Interviewer: The target is adenine phosphoribosyltransferase from Clostridium botulinum: MNLKEHIRVIENFPKEGISFKDVTTILQDGKVLNYTIDKLAENLKDKKIDKIVGPEARGFLFGTPLAYKLGVGFVPVRKKGKLPYETISCKYDLEYGQDELQIHKDSIKKGDKVAIVDDLLATGGTIASVVKLVEELGGEVVNVSFVIELTDLKGKDKLEGYDINSLVQYNI

The starting nanobody, numbered sequentially along its chain, is: QLQLVESGGGLVQAGGSLRLSCTASGSTFMEGWFRQGPGKEREFVAVIDFIYGEIYYVDSVKGRFTISRDNAKNTLYLQMNSLKSEDTAVYYCAARSVAEVSGIYWGKGTRVTVSS

Structure prediction before any mutation:
């Protein structure tokens, strides 16, 4: 299956010069969704994953089915104030003073092998913060996976030293 | 080179309103407003991230300031309501461009003074 053919690209949305990548066409087609999850799982088959971690909101959409496929737990990362109970926080790439991200303090145990999953790698700030949260709890980040990568935005530069995978690449 | 031109600054009484405008001359993936008050560091005010379609505000302006855009005019706005003396600053339009991802482009700034 050619996954790019199943991703809706909306030119000049939300404004001129932006090519928005719409993953709802993956989500709403069971064959495409199954293929996508299977490809993400294939990249992890040689790793003993204890937890899948994904940020809100679209990281939940791929991370949860992947965790189910692998028979492991899914751990959400959410913006400040969205997770009740005890959390730790990491500021989300402060170049523009963006929101804080949080994870439950009891979600990752020391020595857990973690794969982080999101729909889109852009500038990498969100995912770099997720890595920090997992590592602060003593987890080992063994892979960071994405459905889509926007290579011109160089998000991989923020993830130097990690095993990174993306299923589909666009320049922007 | 991406160029940013601001307007709409001025003197306003506390509790008043002002709308800032910024016109961009190119393709951006983020646009926003920063401000620098007397003797203070430049601080983030509000940003639109076009890749994710998300809007962020600094806590001190939430509920009072609204960032928006007129795509036909390629113009970014900051509507500032319920202004306080601590909002006195030079306000800068800022943007990030695909052509130089690591850099931030800045306008010249427009001065907002909030009198008591």

None of these binders has been made or tested, so every structure and outcome is a prediction.

Binder Y52 lies against target L120 and A122 and hydrogen-bonds to the L120 backbone. What does Y52D do to binding?

Designer: Predicted binding weakens, and the variant has no reliable pose. Aspartate probably cannot replace the ring's packing or reach that backbone.

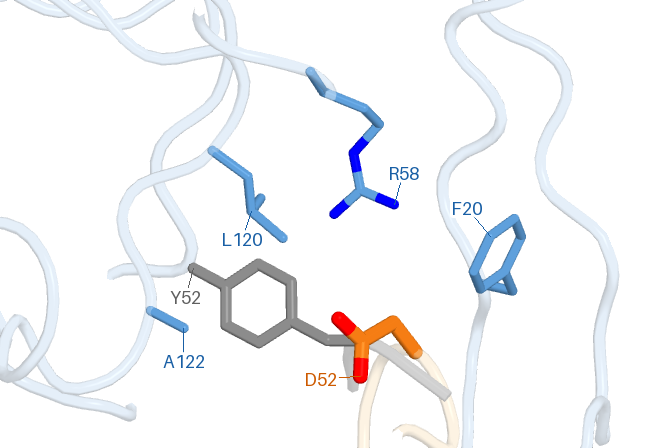
Y52D laid onto the parent's pose near target F20, R58, L120 and A122, with the old side chain gray, the new orange and target residues blue. Each close-up shows one of several predicted models, with close polar atoms joined by dashes; a bond that most other predictions lack is treated as absent in the text.

Interviewer: Does Y52W, at that same contact with target L120 and A122, improve affinity?

Designer: No, predicted affinity drops, and the placement is again uncertain. Tryptophan is bulkier and lacks the hydroxyl, which suggests that aromatic character alone is insufficient.

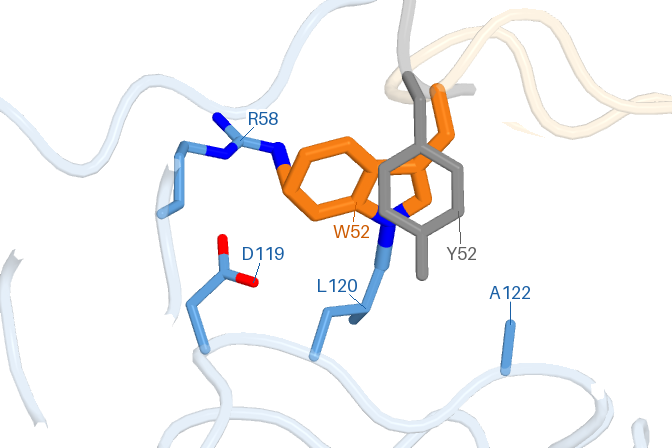
Y52W beside target R58, D119, L120 and A122.

Interviewer: Binder M30 rests on target Y96. Should we expect improvement from M30V?

Designer: No, expect a decline. No clear binding arrangement emerges; short, branched valine may fail to reach Y96.

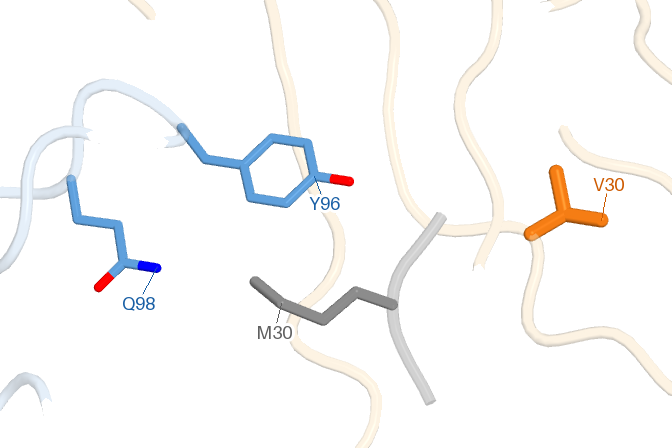
M30V laid onto the parent's pose near target Y96 and Q98.

Interviewer: Is binding enhanced by M30K, at that same spot on target Y96?

Designer: Yes, it is predicted to be, and this becomes the parent for the next swap. Lysine keeps the Y96 contact and forms a salt bridge with target E95, though binder V98 loses touch with target I172. Its long stem likely stands in for methionine while its charged tip adds attraction.

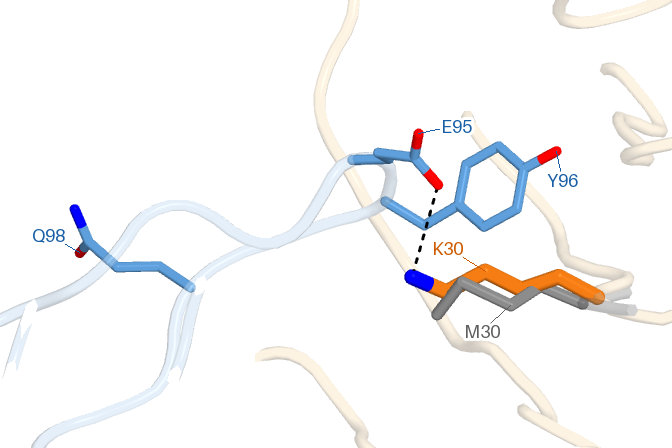
M30K beside target E95, Y96 and Q98.

Interviewer: Binder K30 now engages target E95 and Y96. Should I prioritize K30G?

Designer: No, predicted binding falls sharply, with no dependable pose. Removing the side chain presumably sacrifices both packing and charge pairing.

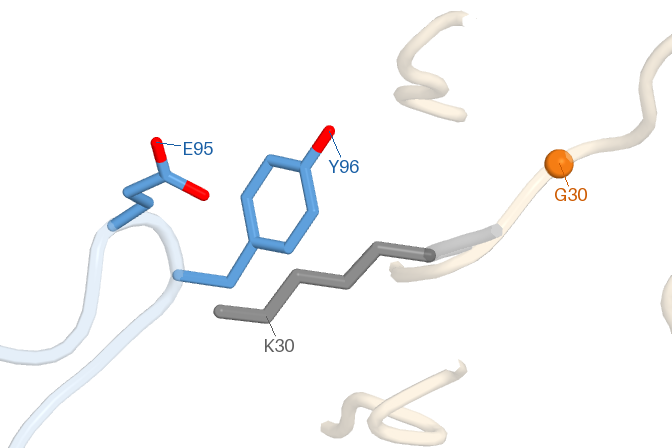
K30G laid onto the parent's pose near target E95 and Y96.

Interviewer: Binder G53 has no consistent contact with the target. What consequence does G53N have?

Designer: Modelled binding becomes stronger, so the parent is now M30K+G53N. Asparagine nestles against target F13, P14 and F20, probably filling space that glycine leaves empty. Elsewhere, binder K30 gains a hydrogen bond to the target's E95 backbone, binder Y52 reaches target R58, and binder F34 shifts from target Y96 to L94.

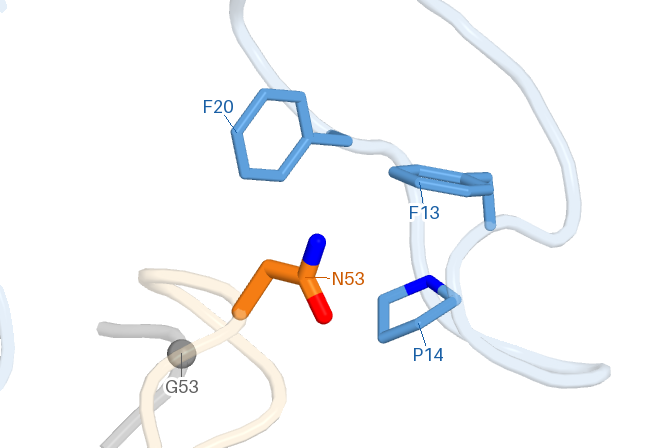
G53N beside target F13, P14 and F20.

Interviewer: Binder F50 sits against target P14, K15 and I18. Can you tell me whether F50W improves affinity?

Designer: Computed affinity drops steeply. Tryptophan touches the same residues, but neighboring contacts rearrange, and binder N53 loses target F13. The larger ring may disturb the fit along this loop, although the contacts alone don't explain so large a loss.

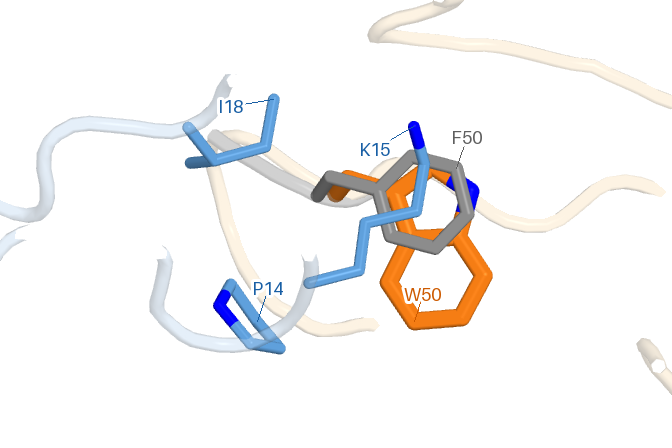
F50W beside target P14, K15 and I18.

Interviewer: Binder F29 leans on target T123 and L153. If we introduce F29G, should the binder improve?

Designer: No, expect a large decline. Glycine only grazes target I18, and binder I51 loses target L150. Removing the ring probably leaves a gap in the hydrophobic packing.

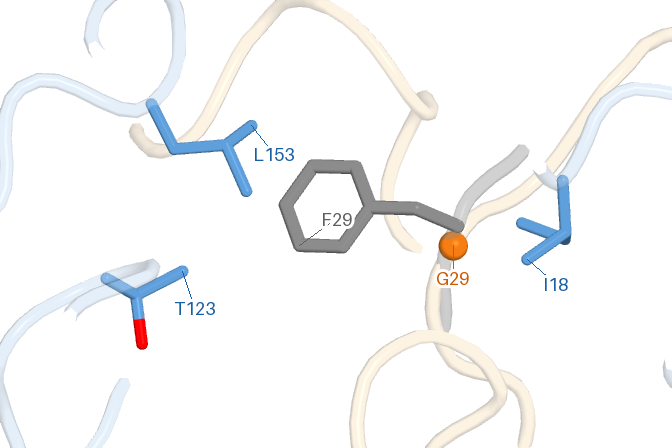
F29G beside target I18, T123 and L153.

Interviewer: In the parent carrying N53, binder K30 touches target Y96 and hydrogen-bonds to the E95 backbone. Does K30G enhance binding here?

Designer: No, predicted binding is greatly diminished, and the pose is again unresolved. The added packing at binder position 53 apparently cannot make up for the missing lysine.

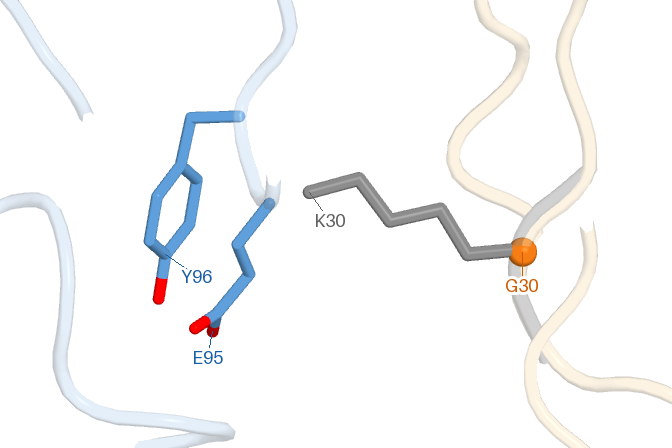
K30G laid onto the pose of the parent carrying N53, near target E95 and Y96.

Interviewer: Binder N53 contacts target F13, P14 and F20. Does N53D deserve priority?

Designer: No, modelled binding falls a long way. Aspartate makes no lasting contact, and binder Y52 loses target R58 while gaining a hydrogen bond to the target's A122 backbone. Aspartate and asparagine are similar in size, so the likely problem is burying a charge against a nonpolar patch.

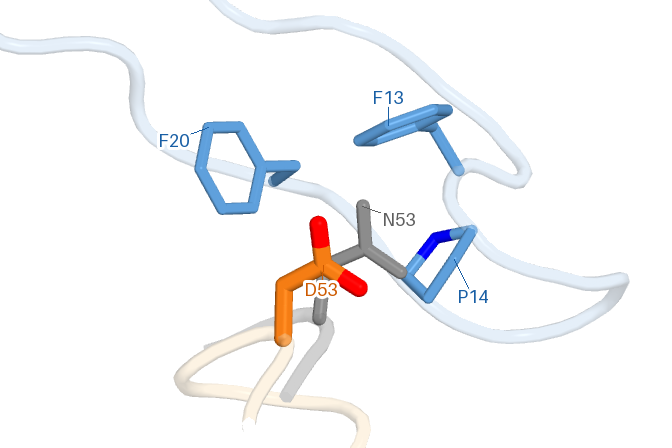
N53D beside target F13, P14 and F20.

Interviewer: What does N53A do at that same patch of the target?

Designer: Predicted binding is about unchanged, and the parent keeps N53. Alanine touches only target F20. A small, uncharged side chain seems sufficient here, even without the amide.

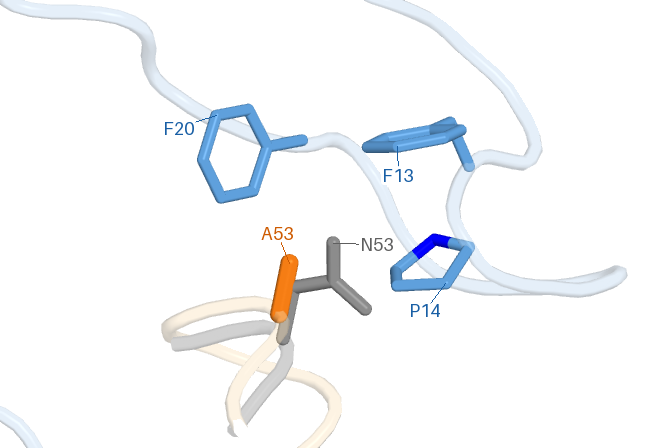
N53A beside target F13, P14 and F20.

Interviewer: In this parent, binder V98 touches target I172. Does V98Y improve affinity?

Designer: Yes, predicted affinity improves, and this step makes M30K+G53N+V98Y the parent. Tyrosine spans target I18, L153 and I172, so its ring probably covers hydrophobic surface beyond valine's reach. Binder R96 also picks up target T123, and binder V101 picks up target K154, while some contacts disappear, including binder K30's hydrogen bond.

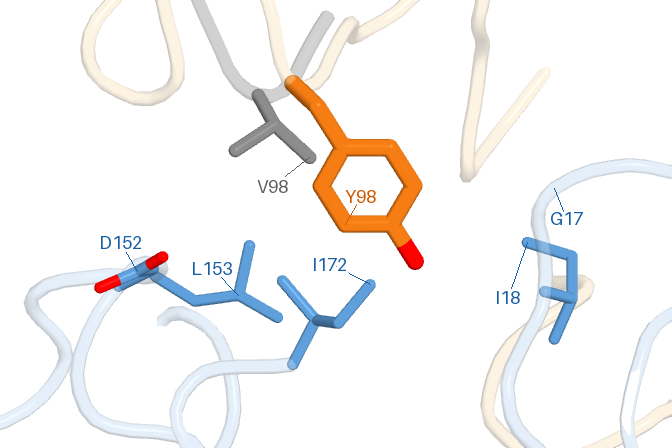
V98Y beside target G17, I18, D152, L153 and I172.

Interviewer: Binder V101 lies on target L153 and K154. Should we expect a gain from V101P?

Designer: No, expect no meaningful change, so V101 stays. Proline keeps L153 and gives up K154, suggesting that the K154 contact contributes little.

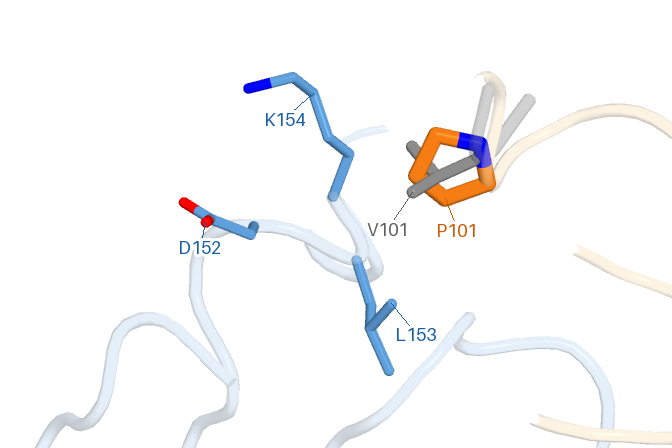
V101P beside target D152, L153 and K154.

Interviewer: Binder Y98 bridges target I18, L153 and I172. Is binding enhanced by Y98I?

Designer: No, it is predicted to diminish. Isoleucine retains only I172, as valine does, and binder R96 loses target T123. Hydrophobicity without the ring's reach appears insufficient.

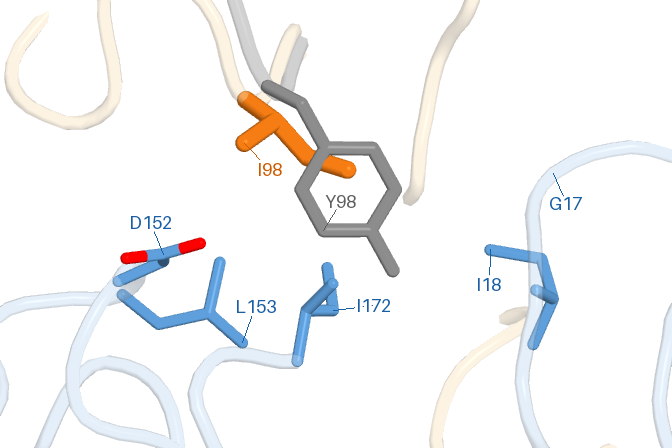
Y98I beside target G17, I18, D152, L153 and I172.

Interviewer: Binder F50 still meets target P14, K15 and I18. Should I prioritize F50A?

Designer: No, computed binding falls. Alanine has the same neighbors, and binder E31 gains a salt bridge with target K15, but a methyl group presumably buries less surface than a ring. With tryptophan also faring poorly, phenylalanine looks like the closest fit of those tried.

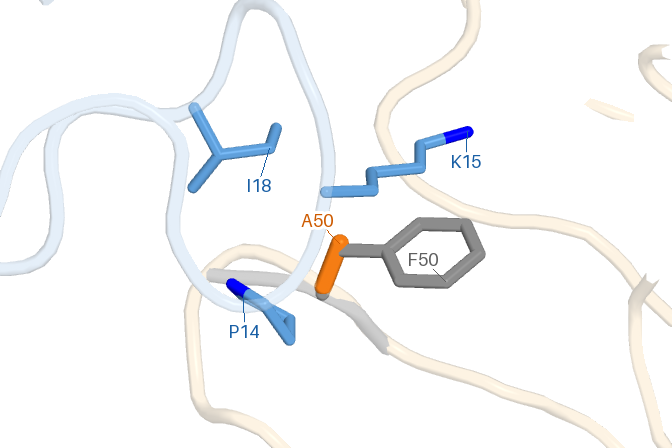
F50A beside target P14, K15 and I18.

Interviewer: Binder F29 still rests against target T123 and L153. What consequence does F29W have?

Designer: Predicted binding becomes weaker. Tryptophan keeps those partners, while binder R96 loses both its contact with target T123 and its proximity to the like-charged target K158. Those changes pull in opposite directions, so the cause is unclear, though the larger ring may crowd its neighbors.

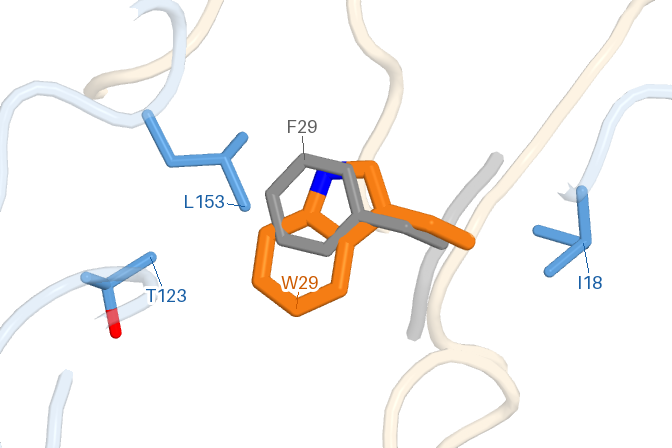
F29W beside target I18, T123 and L153.

Interviewer: Which design comes out best overall?

Designer: M30K+G53N+V98Y, which has a confidently modelled interface and is predicted to bind far better than the start. Its sequence is: QLQLVESGGGLVQAGGSLRLSCTASGSTFKEGWFRQGPGKEREFVAVIDFIYNEIYYVDSVKGRFTISRDNAKNTLYLQMNSLKSEDTAVYYCAARSYAEVSGIYWGKGTRVTVSS

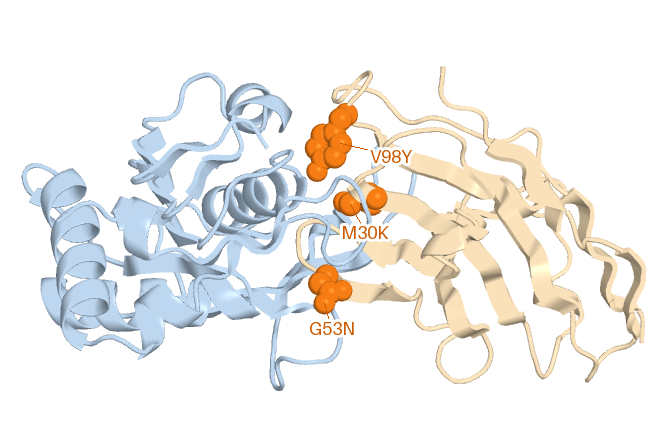
The whole final complex, with the target pale blue, the binder pale orange and the side chains changed by M30K+G53N+V98Y as orange spheres.

Interviewer: What does this target want from a binder?

Designer: The predictions favor aromatic rings of particular sizes. Binder F29 covers target T123 and L153, and binder F50 fits the target loop at P14, K15 and I18. Binder Y52 lies against target R58 and L120 and hydrogen-bonds to the L120 backbone, while binder Y98 spans target I18, L153 and I172.

At binder position 53, they favor a small, neutral side chain, asparagine or alanine, against target F20. At position 30 they favor lysine, which meets target E95 and Y96 in earlier parents, although it shows no steady contact in the final complex. Binder position 101 accepts valine or proline against target L153.

They argue against aspartate at binder positions 52 and 53, tryptophan at 29, 50 and 52, and smaller side chains at 29, 30, 50 and 98.